Student: The target is the ribonuclease VapC from Alphaproteobacteria: MILLDTNVLIALVGGRELRAQARDAIRAATPAGAVLVSAASAWEIGLLATRTGRTAGMFLPDGRRWFADALQLPGIREVPFTAGIALDAAYLPGLLHRDPSDRWLIATARVLQVPLLTRDRAILAYADTGHVTAIAA

The starting design is a 64-residue minibinder: SLTDEEAEAEAERLAREQEEAAKSDKPKAEELLEELKRLAAESGNPKVFSKAMRVQYEFYKLNN

Where do they meet?

Tutor: The target offers hydrophobic residues, including L12, V13, W66, L73 and P74, along with the charged R23, R27 and D69. The binder faces them mainly with its second and third helices. All the structures here, and every gain, loss or tie, are computed rather than measured. Each mutant is compared with the template, the best design so far.

Student: What happens with A41V+P46E, in helices 2 and 3?

Tutor: The modelled interface deteriorates sharply, leaving no reliable pose. In the template, A41 rests against the target's T30 and P74, and P46 nestles among its L12, G15, R16, L18 and R23. Valine may crowd the first spot, and glutamate may put a charge against leucines in the second, but the two effects can't be separated.

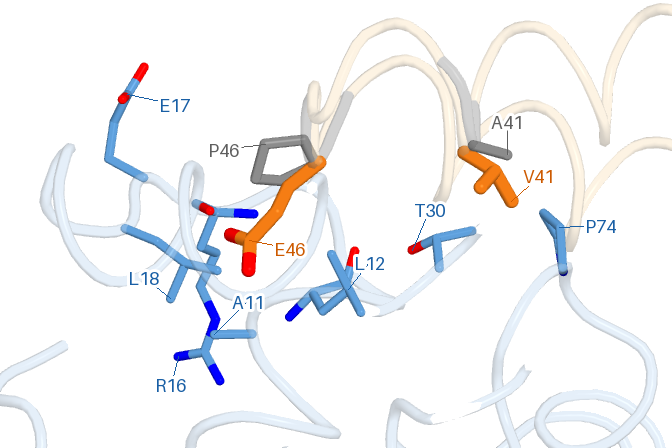
A41V+P46E laid onto the template's pose near the target's L12, R16, L18, T30 and P74, with old side chains gray, new ones orange and target residues blue. These views use one predicted model apiece and draw its polar contacts as dashes; only those that persist from model to model count as bonds in the text.

Student: And N45E, in the loop between those helices?

Tutor: It is predicted to weaken binding. N45 only grazes the target's R23, whereas glutamate forms a salt bridge with it. That looks favorable, so the contacts don't explain the loss.

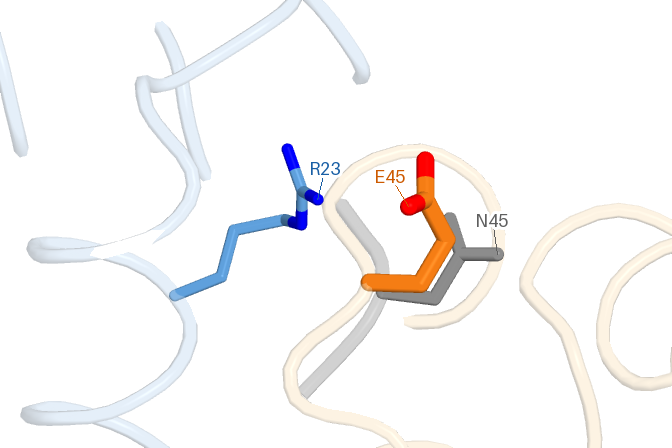
N45E beside the target's R23.

Student: How does A52W fare in helix 3?

Tutor: The modelled interface deteriorates greatly, and the binder has no dependable placement. A52 just brushes the target's L73, but a light contact needn't mean spare room. Tryptophan is probably too large to fit.

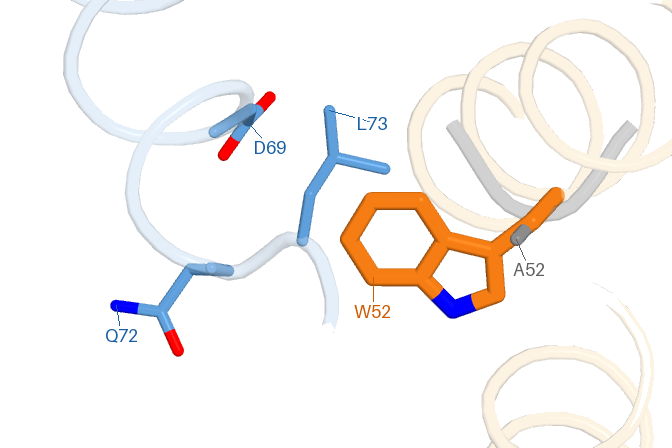
A52W with the target's D69, Q72 and L73.

Student: What about N45Q+S50Y?

Tutor: This pair is predicted to weaken binding severely, with no trustworthy pose. The template's S50 hydrogen-bonds to the backbone of the target's V13 and lies against its G14. A ring could well clash so close to the backbone, though the longer side chain at 45, near the target's R23, may share the blame.

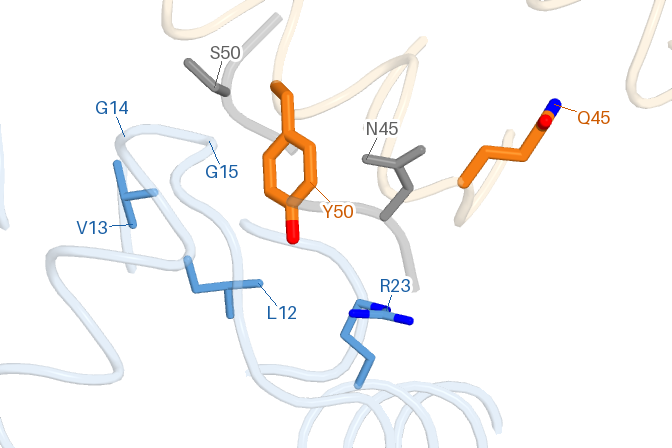
N45Q+S50Y near the target's V13, G14 and R23.

Student: What does D4P do, over in helix 1?

Tutor: The modelled interface deteriorates. D4 forms a salt bridge with the target's R23, while proline makes no lasting contact. Losing that charge pair is a plausible cause.

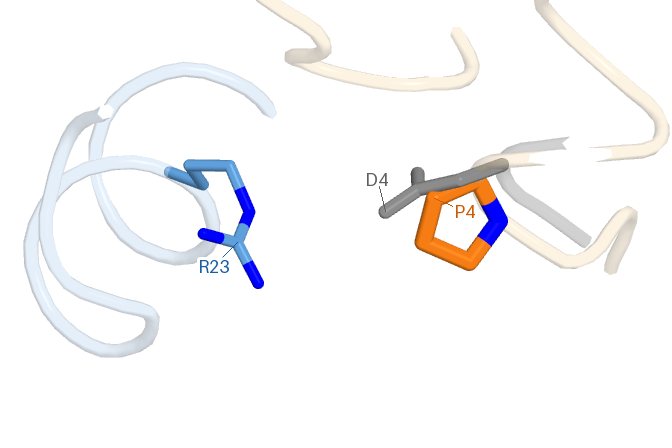
D4P and the target's R23.

Student: And A41G by itself?

Tutor: The modelled interface improves, so this mutant becomes the template. Alanine presses on the target's T30 and P74, whereas glycine only skims those two and R27. Less contact doesn't obviously explain a gain, but removing the methyl group may let the neighboring parts of the binder settle more comfortably.

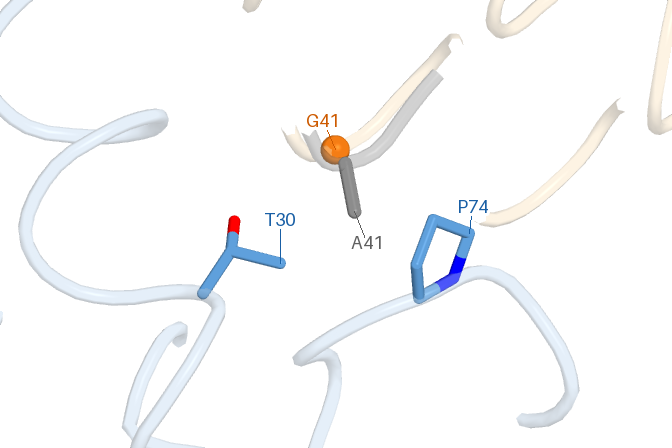
A41G facing the target's T30 and P74.

Student: What if that position then takes leucine, G41L?

Tutor: A large deterioration of the modelled interface follows, and no convincing pose remains. Glycine outdoes alanine, leucine fares far worse, and valine belongs to another heavy loss. Together they suggest very little space opposite the target's T30 and P74.

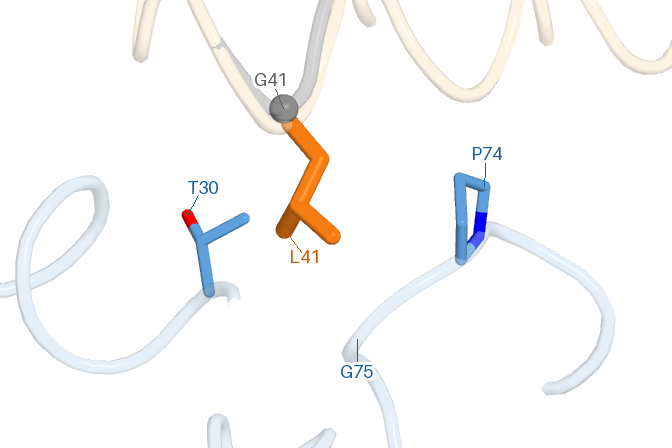
G41L with the target's T30, P74 and G75.

Student: How about F49Y in helix 3?

Tutor: It is predicted to strengthen binding and joins G41 in the template. Phenylalanine sits against the target's L12, I26, L73 and P74. Tyrosine keeps all but I26 and adds a hydrogen bond to the backbone of P74. The ring presumably still covers the hydrophobic patch while its hydroxyl finds a polar partner at the edge.

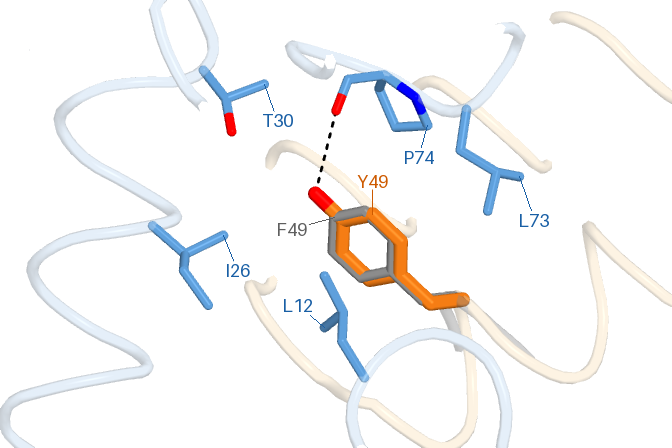
F49Y among the target's L12, I26, T30, L73 and P74.

Student: And G44E, back in the loop?

Tutor: The modelled interface deteriorates drastically, without a credible pose. G44 uses its backbone to hydrogen-bond to the target's R23. Glycine can adopt turn geometries that strain other residues, so glutamate may distort the loop, however attractive the target's nearby arginines look.

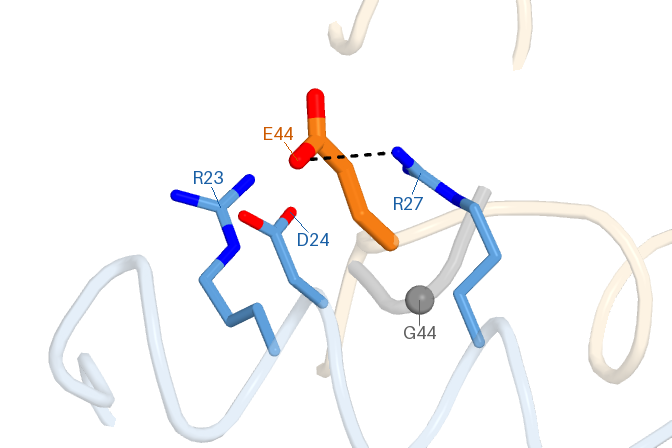
G44E near the target's R23, D24 and R27.

Student: What comes of Q56M?

Tutor: Predicted binding is about unchanged, and the template keeps Q56. Glutamine hydrogen-bonds to the backbone of the target's D69, while methionine lies against its D69, Q72 and L73. Elsewhere, the binder's K37 loses its contacts with the target's Q72 and P74, and Y49 loses its hydrogen bond. The new packing seems to offset those losses and no more.

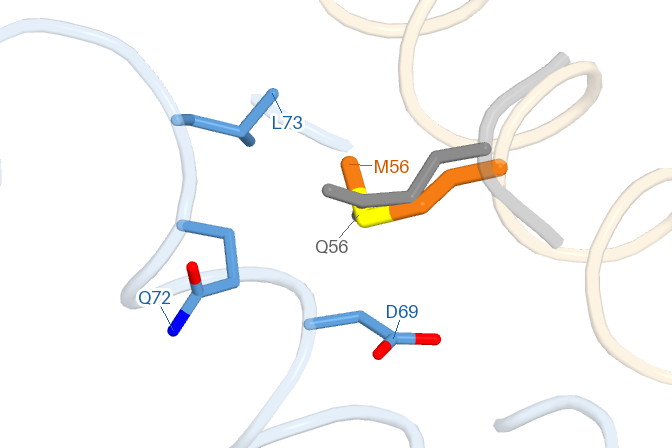
Q56M alongside the target's D69, Q72 and L73.

Student: What about D4A+E42D?

Tutor: Together they are predicted to weaken binding. Alanine gives up the salt bridge to the target's R23, and the binder's G44 also loses its hydrogen bond to that arginine. Position 42 stays in faint contact with the target's R27. The result echoes D4P and points toward the acid at 4, although E42D may contribute.

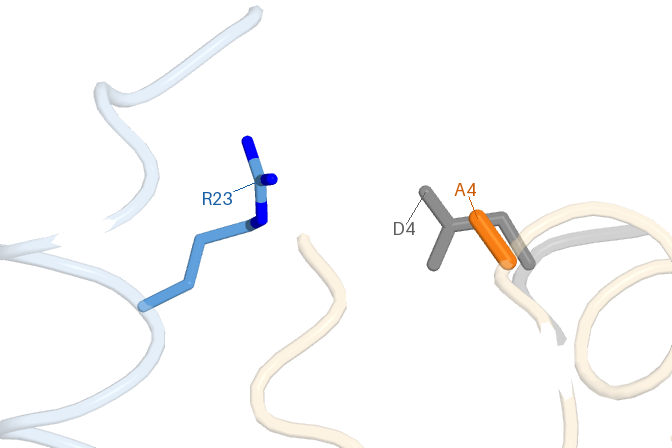
D4A, from D4A+E42D, with the target's R23.

Student: And Y57R+Y60K, toward the end of helix 3?

Tutor: The modelled interface improves, and both edits enter the template. Y57 leans on the target's P61, while arginine reaches its L60 as well. The binder's Y60 has no stable partner, but lysine lies along the target's D69, forms a salt bridge with it and hydrogen-bonds to its Q72. A flexible, positive side chain suits that acidic, polar spot, though this mutant alone can't apportion the credit.

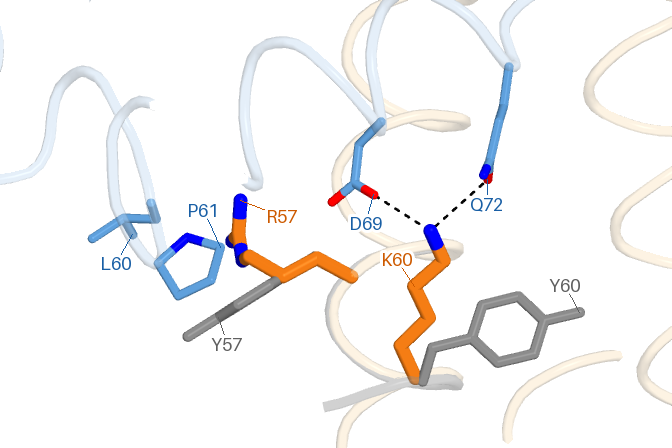
Y57R+Y60K with the target's L60, P61, D69 and Q72.

Student: What does the reversal R57Y show?

Tutor: The modelled interface holds about level, so R57 stays. Either side chain now rests on the target's L60 and P61, suggesting that nonpolar surface matters more here than charge. Since tyrosine can return at no clear cost, the preceding gain probably comes mainly from the binder's K60.

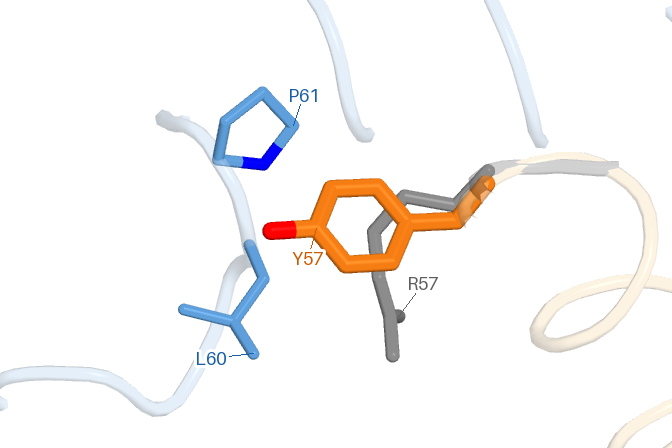
R57Y against the target's L60 and P61.

Student: How does Y49E turn out?

Tutor: It is predicted to weaken binding greatly, and no reliable pose emerges. The edit removes the ring covering the target's L12, L73 and P74, along with the hydroxyl that bonds to the P74 backbone. Burying a carboxylate in that oily patch is likely to be costly, which fits both aromatic residues being accepted there.

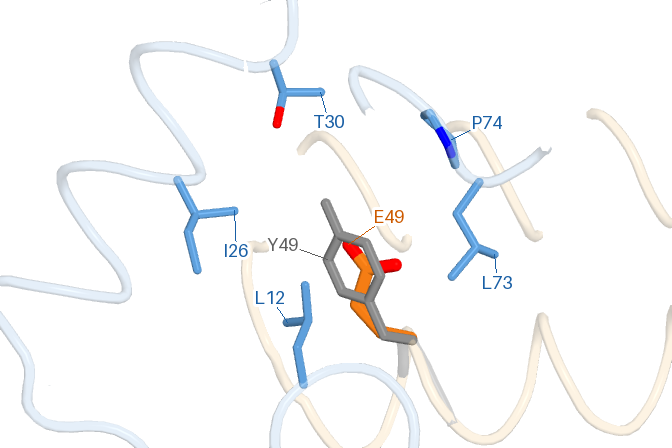
Y49E among the target's L12, I26, T30, L73 and P74.

Student: And S50D?

Tutor: There is little change in the modelled interface, and the template retains serine. S50 now simply touches the target's G14. Aspartate reaches its G15 too, but the binder's Y49 loses its hydrogen bond. A short polar side chain seems tolerable beside these glycines, in contrast to the mutant carrying tyrosine here.

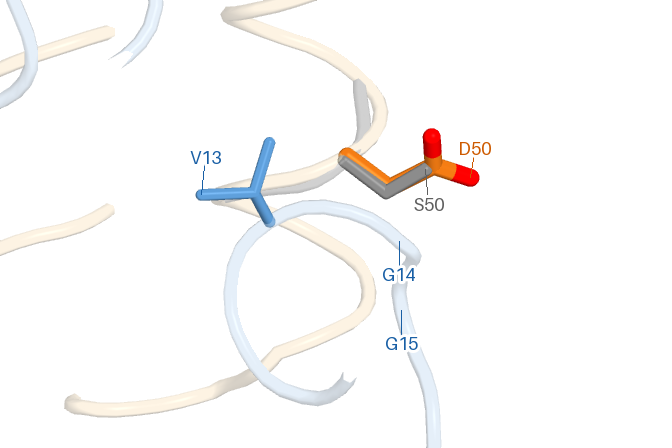
S50D beside the target's V13, G14 and G15.

Student: What happens with K37I+E42L in helix 2?

Tutor: The modelled interface deteriorates. Isoleucine keeps K37's contact with the target's P74 but can't make its hydrogen bond to the Q72 backbone. Leucine, like E42, hardly reaches the target's R27. The binder's A40 and Q56 gain packing on the target's P74 and D69 respectively, while Y49's hydrogen bond disappears. The polar losses may outweigh the packing, but neither edit is isolated.

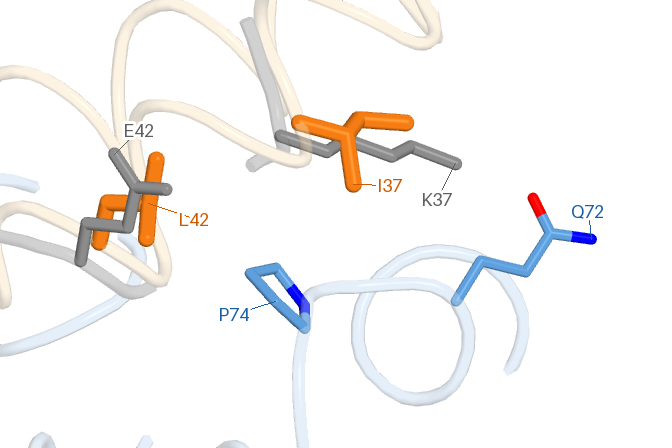
K37I+E42L with the target's Q72 and P74.

Student: And A52S+K60R?

Tutor: Binding is predicted to weaken. Serine, like alanine, only brushes the target's L73. Arginine keeps the salt bridge to the target's D69, but loses the hydrogen bond to its Q72 and lies against its R65, bringing like charges together. The binder's Q56 gains packing on that D69, and Y49 again loses its hydrogen bond. Repulsion is a reasonable suspect, although A52S can't be ruled out.

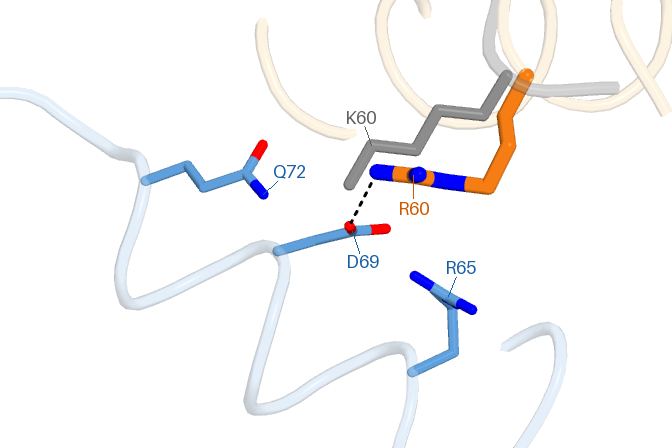
K60R, from A52S+K60R, near the target's R65, D69 and Q72.

Student: Which design comes out best overall?

Tutor: The template carrying A41G+F49Y+Y57R+Y60K. Its modelled interface is confidently placed and greatly improved over the start: SLTDEEAEAEAERLAREQEEAAKSDKPKAEELLEELKRLAGESGNPKVYSKAMRVQREFKKLNN

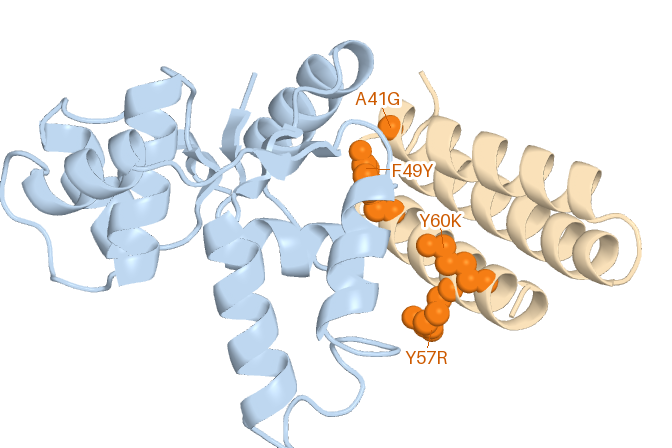
The whole final complex, with the target pale blue, the binder pale orange and side chains that differ from the start as orange spheres.

Student: So what does this target want from a binder?

Tutor: The predictions favor a hydrophobic center with well-placed polar partners around it. Binder position 49 needs an aromatic ring over the target's L12, L73 and P74, preferably tyrosine. The binder's P46 and M53 also pack extensively, the latter on the target's V13, W66, D69, A70 and L73, though neither is changed on its own.

Around that center, they favor aspartate at 4 for the target's R23 and lysine at 60 for its D69 and Q72. Lysine at 37 seems worth keeping for the target's Q72 backbone. Glycine is preferred at 41 and 44, and small residues at 50 and 52. Position 56 accepts glutamine or methionine, and 57 arginine or tyrosine.

They argue against bulk at 41 or 52, and probably at 50, and against glutamate at 44, 45 or 49. Arginine at 60 is suspect beside the target's R65. Here an extra contact, even a salt bridge, is not enough by itself to improve predicted binding.